The binder covers a helical surface on its target, a putative pterin-4-alpha-carbinolamine dehydratase from Cyanobacteriota, where positively charged lysines lie beside a largely nonpolar patch. All structures here are computed, so read every effect on binding as a prediction, not a measurement.

Target: MTELLAVEEINQRISQISDWKLEGNKLKYIKTVKNFVEAINFVNKLVAPAEASQHHPDLEVSYNKVTIILTTHNSGGLTEKDFKMAKTISGLS

Starting nanobody: EVQLVESGGGVVQPGGSLRLSCVASRIILSLEAVAWYRQTPGNQRDWLATIDDDGIIFYADSVKGRFTVSRDNAKNTVYLQMNSLRPEDTALYYCRDLDYDYWGQGTLVTVSS

Structure prediction before any mutation:
């Protein structure tokens, strides 16, 4: 079972992932792209890292905007898995 | 001042191979999570591959099966092995340290017949 991160560690780690906002016990990133096709292309890039780590983000696609939310549901908050995935997702573009 | 340096670019014929290296210029920067990109003039930079902190590797569909990433922790070096090169692989190739968001200056790869 992956342990929840302490508030102090969350605050330090959030500075390393400037694309993401801390919203309660979740990380949120909104990616705006050119059009719907590019939004779907970006979503498809998420498959490999999510499957490899067995840690899947929550996703919403609204035309050219992809909203990505990370949390560790089984732990009820943010764990190391969330921050590793956030860093990986930021590096896809 | 910490920087990354790419090397190994050059001119190669279609079907050829090149191995790119990404090194930190300062010993205190340990390369762990590193991504590779390429860029052609007038276009946005394309993500190619990532090796994460745990050593898990992901590839863009356009290079999967032809490019391989590896990390040699003893040499503090990340490699991009490029096989079966095509003219459309001609680009400036960059590495990026994902932990600190440092970029290299790029190394040019030209694939021409």
């Amino acid at each position: 079972m992956t342990e929840l991160l302490a508030v102090e560690e969350i605050n330090q780690r959030i500075s390393q992932i400037s694309d993401w906002k801390l919203e309660g016990n979740k990380l949120k990133y909104i990616k705006t792209v050119k059009n719907f096709v590019e939004a779907i292309n970006f979503v498809n890039k998420l498959v490999a890292p999510a499957e490899a780590s067995q840690h899947h983000p929550d996703l919403e696609v609204s035309y050219n905007k992809v909203t990505i939310i990370l949390t560790t549901h089984n732990s009820g908050g943010l764990t190391e898995k969330d921050f590793k995935m956030a860093k990986t997702i930021s590096g896809l573009s | 001042e910490v920087q990354l340096v790419e090397s190994g670019g050059g001119v190669v014929q279609p079907g050829g191979s090149l191995r790119l290296s990404c090194v930190a210029s300062r010993i205190i920067l340990s390369l762990e999570a590193v991504a590779w990109y390429r860029q052609t003039p007038g276009n946005q930079r394309d993500w190619l591959a990532t090796i994460d902190d745990d050593g898990i590797i992901f590839y863009a569909d356009s290079v999967k099966g032809r490019f391989t990433v590896s990390r040699d922790n003893a040499k503090n070096t990340v490699y991009l092995q490029m096989n079966s090169l095509r003219p459309e692989d001609t680009a400036l190739y960059y590495c990026r340290d994902l932990d600190y968001d440092y970029w290299g200056q790029g190394t040019l790869v030209t694939v021409s017949s």

Numbering runs sequentially along each chain. In the binder's CDR2 loop, D54 forms a salt bridge with target K84, D53 forms one with target K87, and F58 rests against target A48, P49, A52 and T88. In CDR3, L98 leans on K87 and D99 pairs with its charge. In the framework, Y37 hydrogen-bonds to the backbone of target G91, and W47 lies against target L92.

Each candidate carries binder substitutions and is compared with the running best, initially the starting nanobody.

Is D54N/D99E predicted to be harmful or helpful?

Result: Very harmful, apparently. The candidate has no reliable pose. N54 lacks the charge that paired with target K84, while E99 lengthens the side chain that met K87. Either could be responsible.

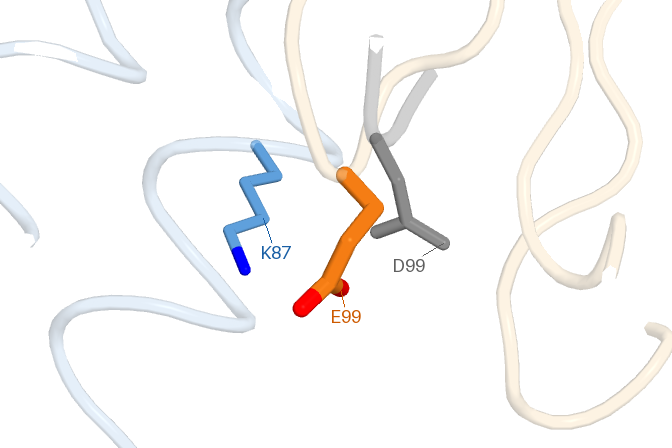
D99E beside target K87, with the old side chain gray, the new one orange and target residues blue. These views use one predicted model apiece and draw its polar contacts as dashes; the description keeps to bonds found in a majority of the models.

Classify the predicted effect of D52Q/L98W on binding as increased, decreased or unchanged.

Result: Greatly decreased. Binder D52 had no steady contact, whereas L98 lay against target K87. Tryptophan may be too bulky there, but no dependable pose emerges to show it.

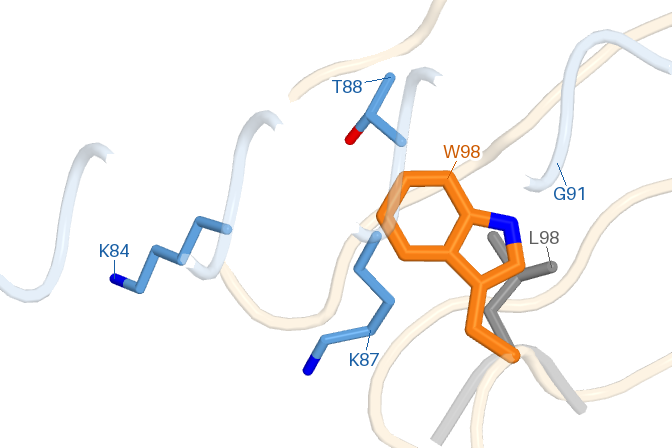
L98W laid onto the earlier pose, with target K84, K87, T88 and G91.

Hypothetically, would D54E/D99T make the modeled binding worse or better?

Result: Neither, so the running best stands. E54 keeps the salt bridge to target K84 and lies along that lysine, suggesting that either acid can serve. T99 gives up its bridge and only grazes K87, while binder D53 switches from K87 to K84.

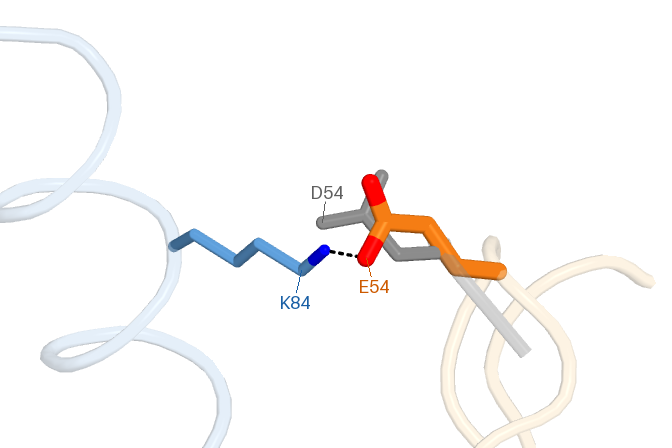
D54E beside target K84.

Is the I56D/F58Y candidate expected to hold the target as well as the running best?

Result: Yes, about as well, and it is not adopted. D56 loses isoleucine's faint touch on target A52. Y58 also leaves A52, but its ring still covers A48, P49 and T88, and binder W47 gains contact with target K45.

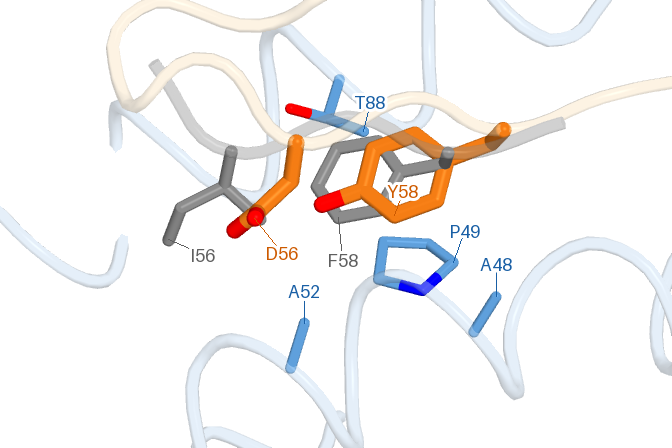
F58Y and I56D with target A48, P49, A52 and T88.

Does the model find D52S/L98F harmful or helpful?

Result: Very harmful, apparently. An aromatic ring again replaces the leucine beside target K87, and again the pose is uncertain. Crowding is plausible, but both candidates also remove binder D52.

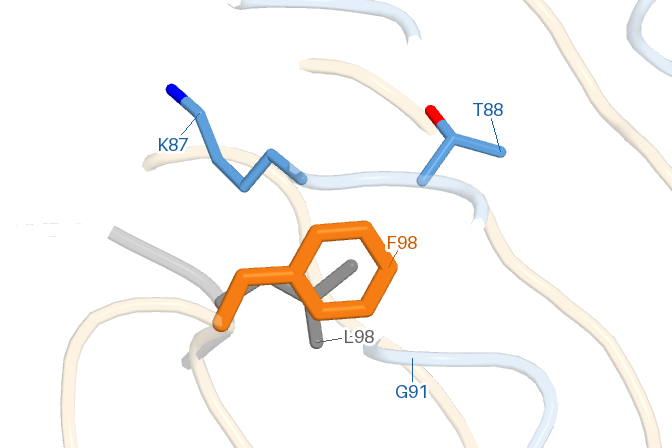
L98F laid onto the earlier pose, with target K87, T88 and G91.

With F58L/L98W, is computed binding increased, decreased or unchanged?

Result: Sharply decreased, with no trustworthy pose. Leucine offers the target's A48/P49 patch less flat surface than phenylalanine, and tryptophan adds bulk beside K87. Their effects cannot be separated.

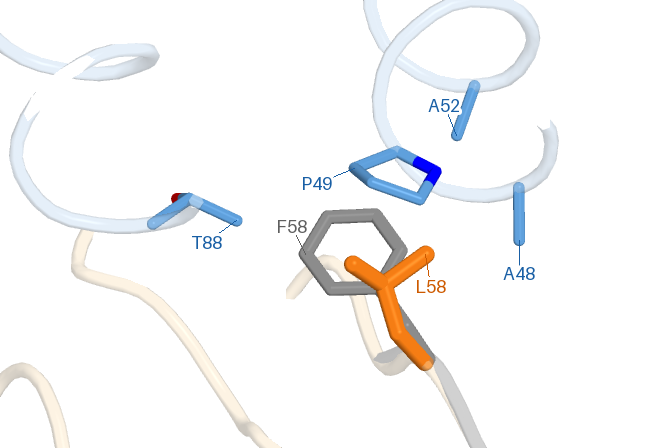
F58L laid onto the earlier pose, with target A48, P49, A52 and T88.

Would V34M/D52H make predicted binding worse or better?

Result: Worse. Position 34 makes no steady contact either way. H52 newly touches target K84 and hydrogen-bonds to T88, but the binder shifts, and E32 takes over from D53 in pairing with K87. New contacts do not guarantee a better fit.

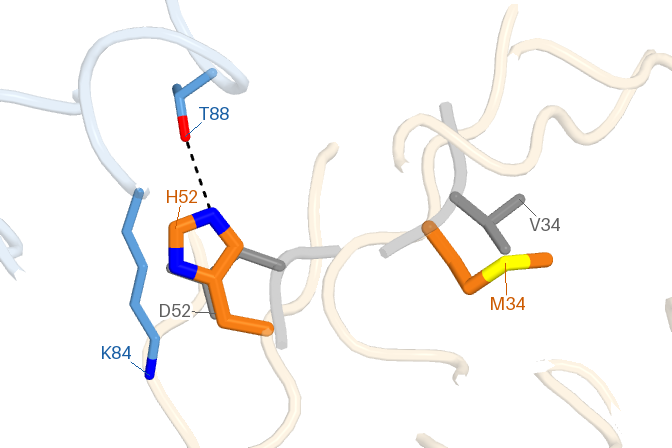
D52H and V34M with target K84 and T88.

In the model, does the D52A/D54S candidate hold on as well as the running best?

Result: No, far less well, and its placement is unreliable. Serine cannot replace the salt bridge from D54 to target K84, and alanine removes another nearby acid, probably reducing the attraction to the lysines.

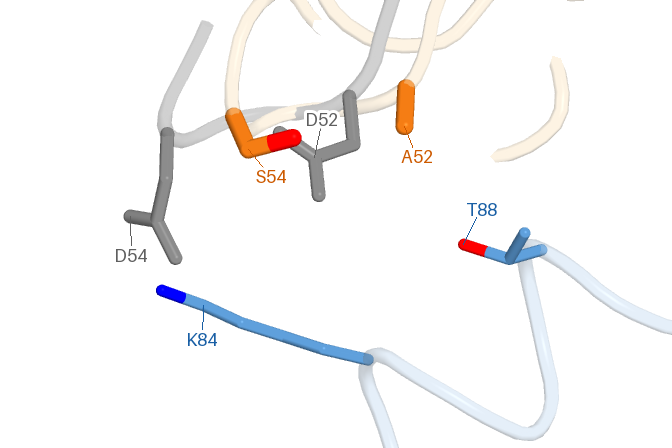
D54S and D52A with target K84 and T88.

Is D52E/L98Q expected to be harmful or helpful?

Result: Harmful, apparently. The binder adopts a different pose, with E52 forming salt bridges to target R13 and K87. Q98 leaves K87 to hydrogen-bond with R13 and touch target E80. Keeping a negative charge at 52 is not enough to preserve the arrangement in this pair.

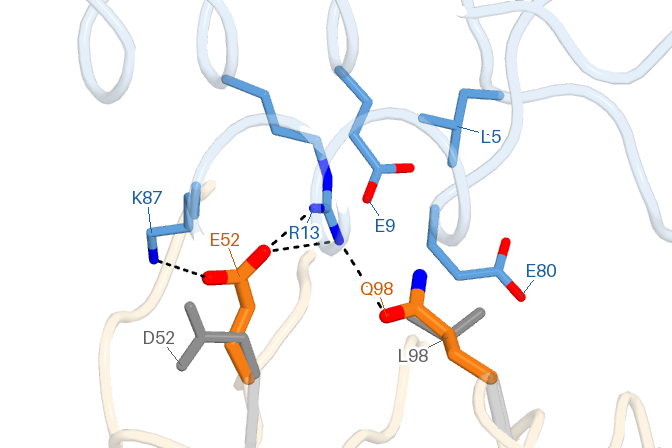
L98Q and D52E, with the old binder laid onto the new pose, beside target L5, E9, R13, E80 and K87.

Classify predicted binding after F58I/D99L as increased, decreased or unchanged.

Result: Greatly decreased, with no convincing pose. The ring over the target's nonpolar patch and the salt bridge from position 99 to K87 disappear together. The D99T candidate managed without that bridge, which casts suspicion on the lost ring or on leucine itself.

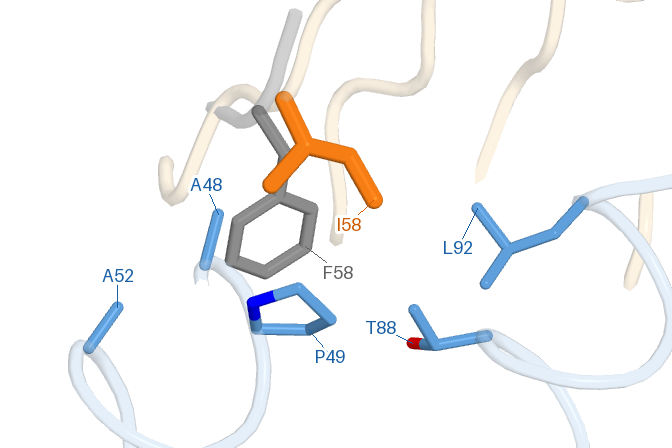
F58I with target A48, P49, A52, T88 and L92.

Hypothetically, would F58L/L98I leave the modeled binding worse or better?

Result: Worse. Both positions stay hydrophobic, yet the pose is unresolved. Shape may therefore matter, either over the target's A48/P49 patch or beside K87.

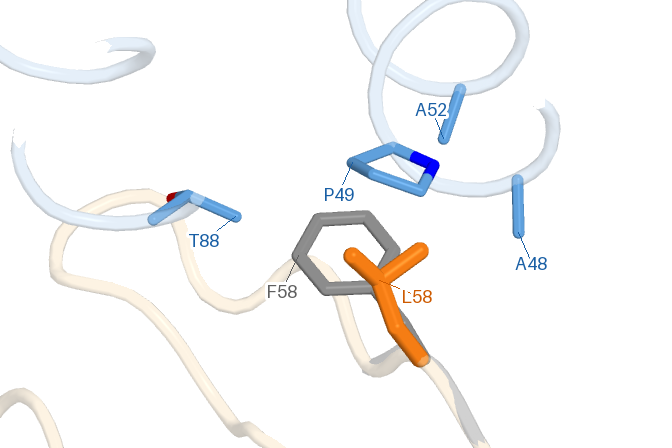
F58L laid onto the earlier pose, with target A48, P49, A52 and T88.

Is the D53L/R96L candidate predicted to keep as good a hold on the target?

Result: No, it holds far less well and has no reliable pose. D53 paired with target K87, while R96 only brushed S90 and G91. The lost salt bridge is the more obvious suspect, though R96 could also support the binder's own structure.

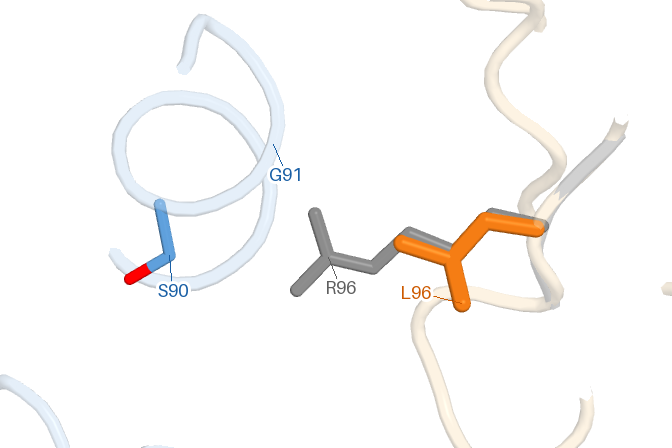
R96L laid onto the earlier pose, with target S90 and G91.

Is D52K/D54S harmful or helpful in the prediction?

Result: Very harmful, apparently. The model cannot place the binder with confidence. S54 forfeits the bridge to target K84, and K52 brings a positive charge near that lysine, which may repel it.

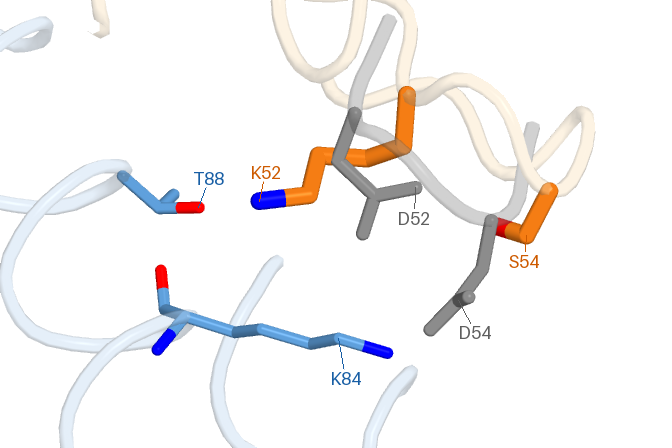
D52K and D54S laid onto the earlier pose, with target K84 and T88.

Does D54L/F58M leave computed binding increased, decreased or unchanged?

Result: Strongly decreased, with no dependable pose. Leucine cannot pair with the charge on target K84, and flexible methionine replaces the flat ring over A48 and P49. Either loss could contribute.

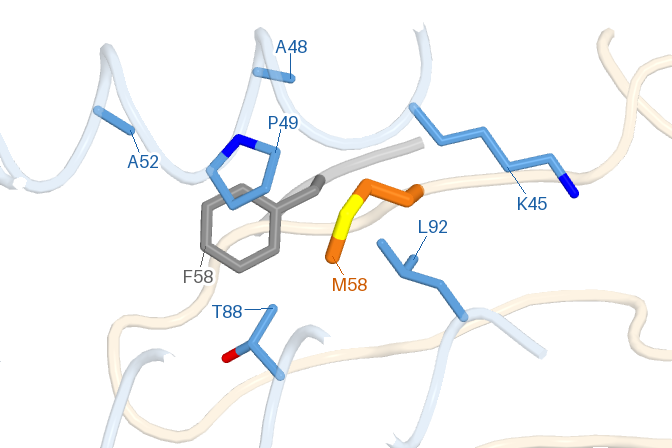
F58M with target K45, A48, P49, A52, T88 and L92.

Would D52F/F58L be expected to make binding worse or better?

Result: Much worse, and the pose is uncertain. Binder position 52 trades an acid for a ring near target K84, which evidently does not compensate for removing the ring from the nonpolar patch.

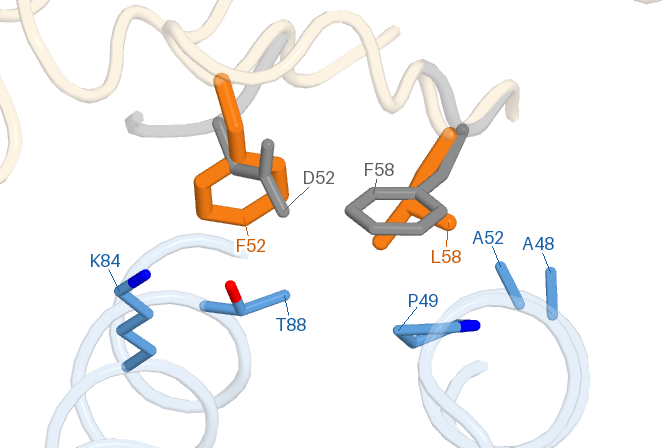
F58L and D52F laid onto the earlier pose, with target A48, P49, A52, K84 and T88.

Does the A33I/Y100D candidate hold on as well as the running best in the model?

Result: Yes, and even better, so it becomes the running best. Neither original residue made steady contact. I33, in CDR1, now lies against target K84 and K87, whose long hydrocarbon stems can suit a nonpolar neighbor, and D100 grazes target Q16. Binder D53 moves from K87 to K84, L98 gains G91, and I56 settles against target A52 as F58 leaves it. The credit cannot be divided between the substitutions.

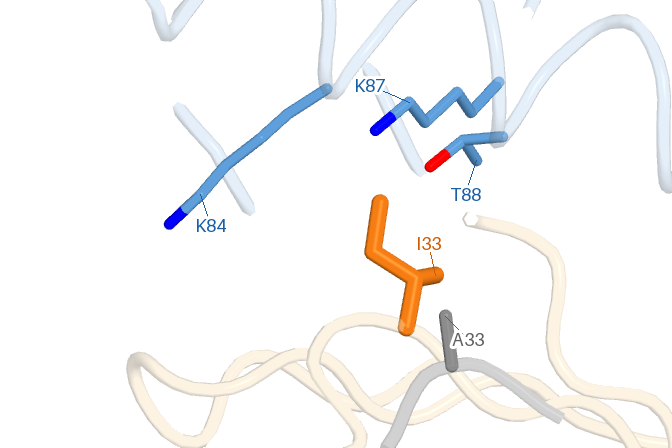
A33I with target K84, K87 and T88.

On this new running best, is I33L/D100V predicted to be harmful or helpful?

Result: Neither, apparently, so I33 and D100 stay. L33 keeps contact with target K87 but not K84, and V100 loses the light touch on Q16. Neither lost contact seems essential here.

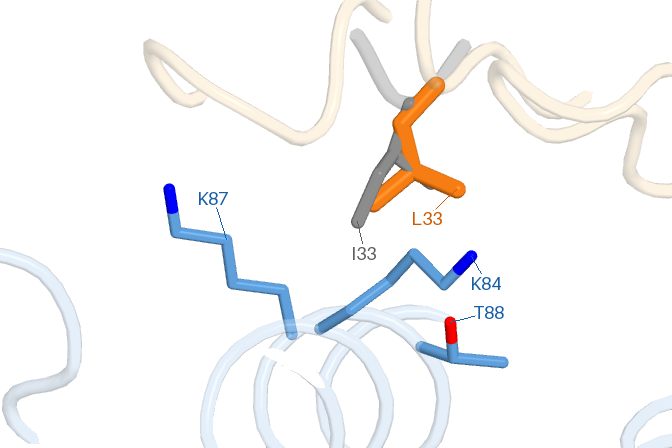
I33L with target K84, K87 and T88.

Classify the predicted effect of I28D/D101N on binding as increased, decreased or unchanged.

Result: Increased, and both substitutions are kept. Neither position makes steady contact before or after, although binder D99 gains a backbone hydrogen bond to target Q16. The contacts do not explain how the substitutions help, and an indirect effect on the loops is only a possibility.

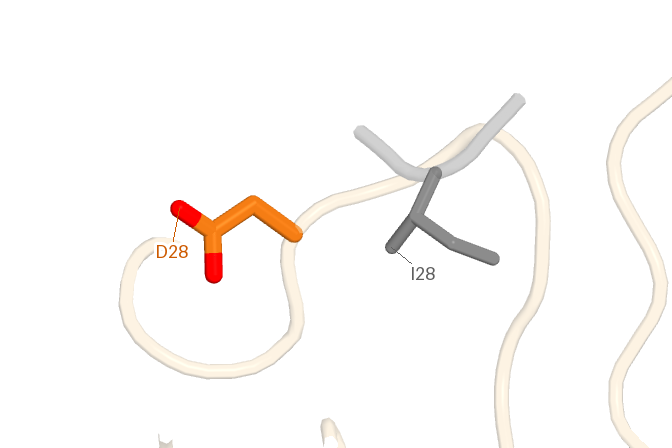
I28D, with the old binder laid onto the new pose and no target residue close enough to draw.

The overall best design carries I28D/A33I/Y100D/D101N. It is predicted to bind far better than the start, with moderate confidence in its interface.

Final nanobody: EVQLVESGGGVVQPGGSLRLSCVASRIDLSLEIVAWYRQTPGNQRDWLATIDDDGIIFYADSVKGRFTVSRDNAKNTVYLQMNSLRPEDTALYYCRDLDDNYWGQGTLVTVSS

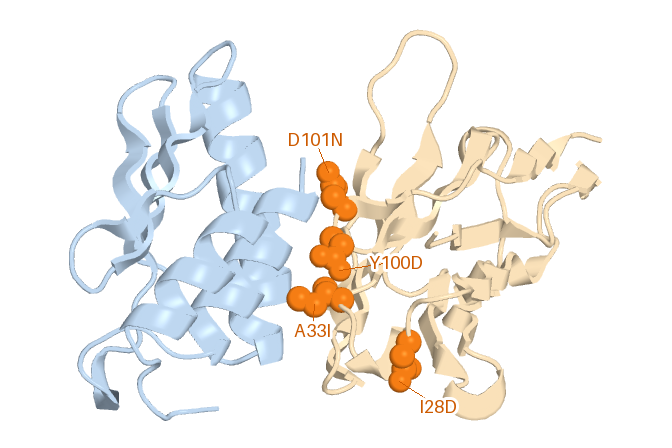
The final complex, with the target pale blue, the binder pale orange and side chains that differ from the start as orange spheres.

The predictions favor a binder that meets this target's lysines with acids and covers its nonpolar patch with a ring. In the final model, binder D52, D53 and D54 pair with target K84, and D99 pairs with K87. Position 54 appears to need an acid, either aspartate or glutamate, while position 99 accepts threonine alongside E54. Position 58 favors phenylalanine or tyrosine over target A48, P49 and T88. Isoleucine or leucine at 33 suits the stem of K87.

Around this core, binder I56 contacts target A52, Y37 and L98 meet G91, W47 covers L92, and D99 and D100 hydrogen-bond to Q16. D28 and N101 are favored as a pair despite making no steady contact.

The predictions argue against neutralizing binder positions 53 or 54, removing the ring at 58, or replacing D52 or L98. Because every candidate changes two positions, these cautions rest on combinations, not on isolated substitutions.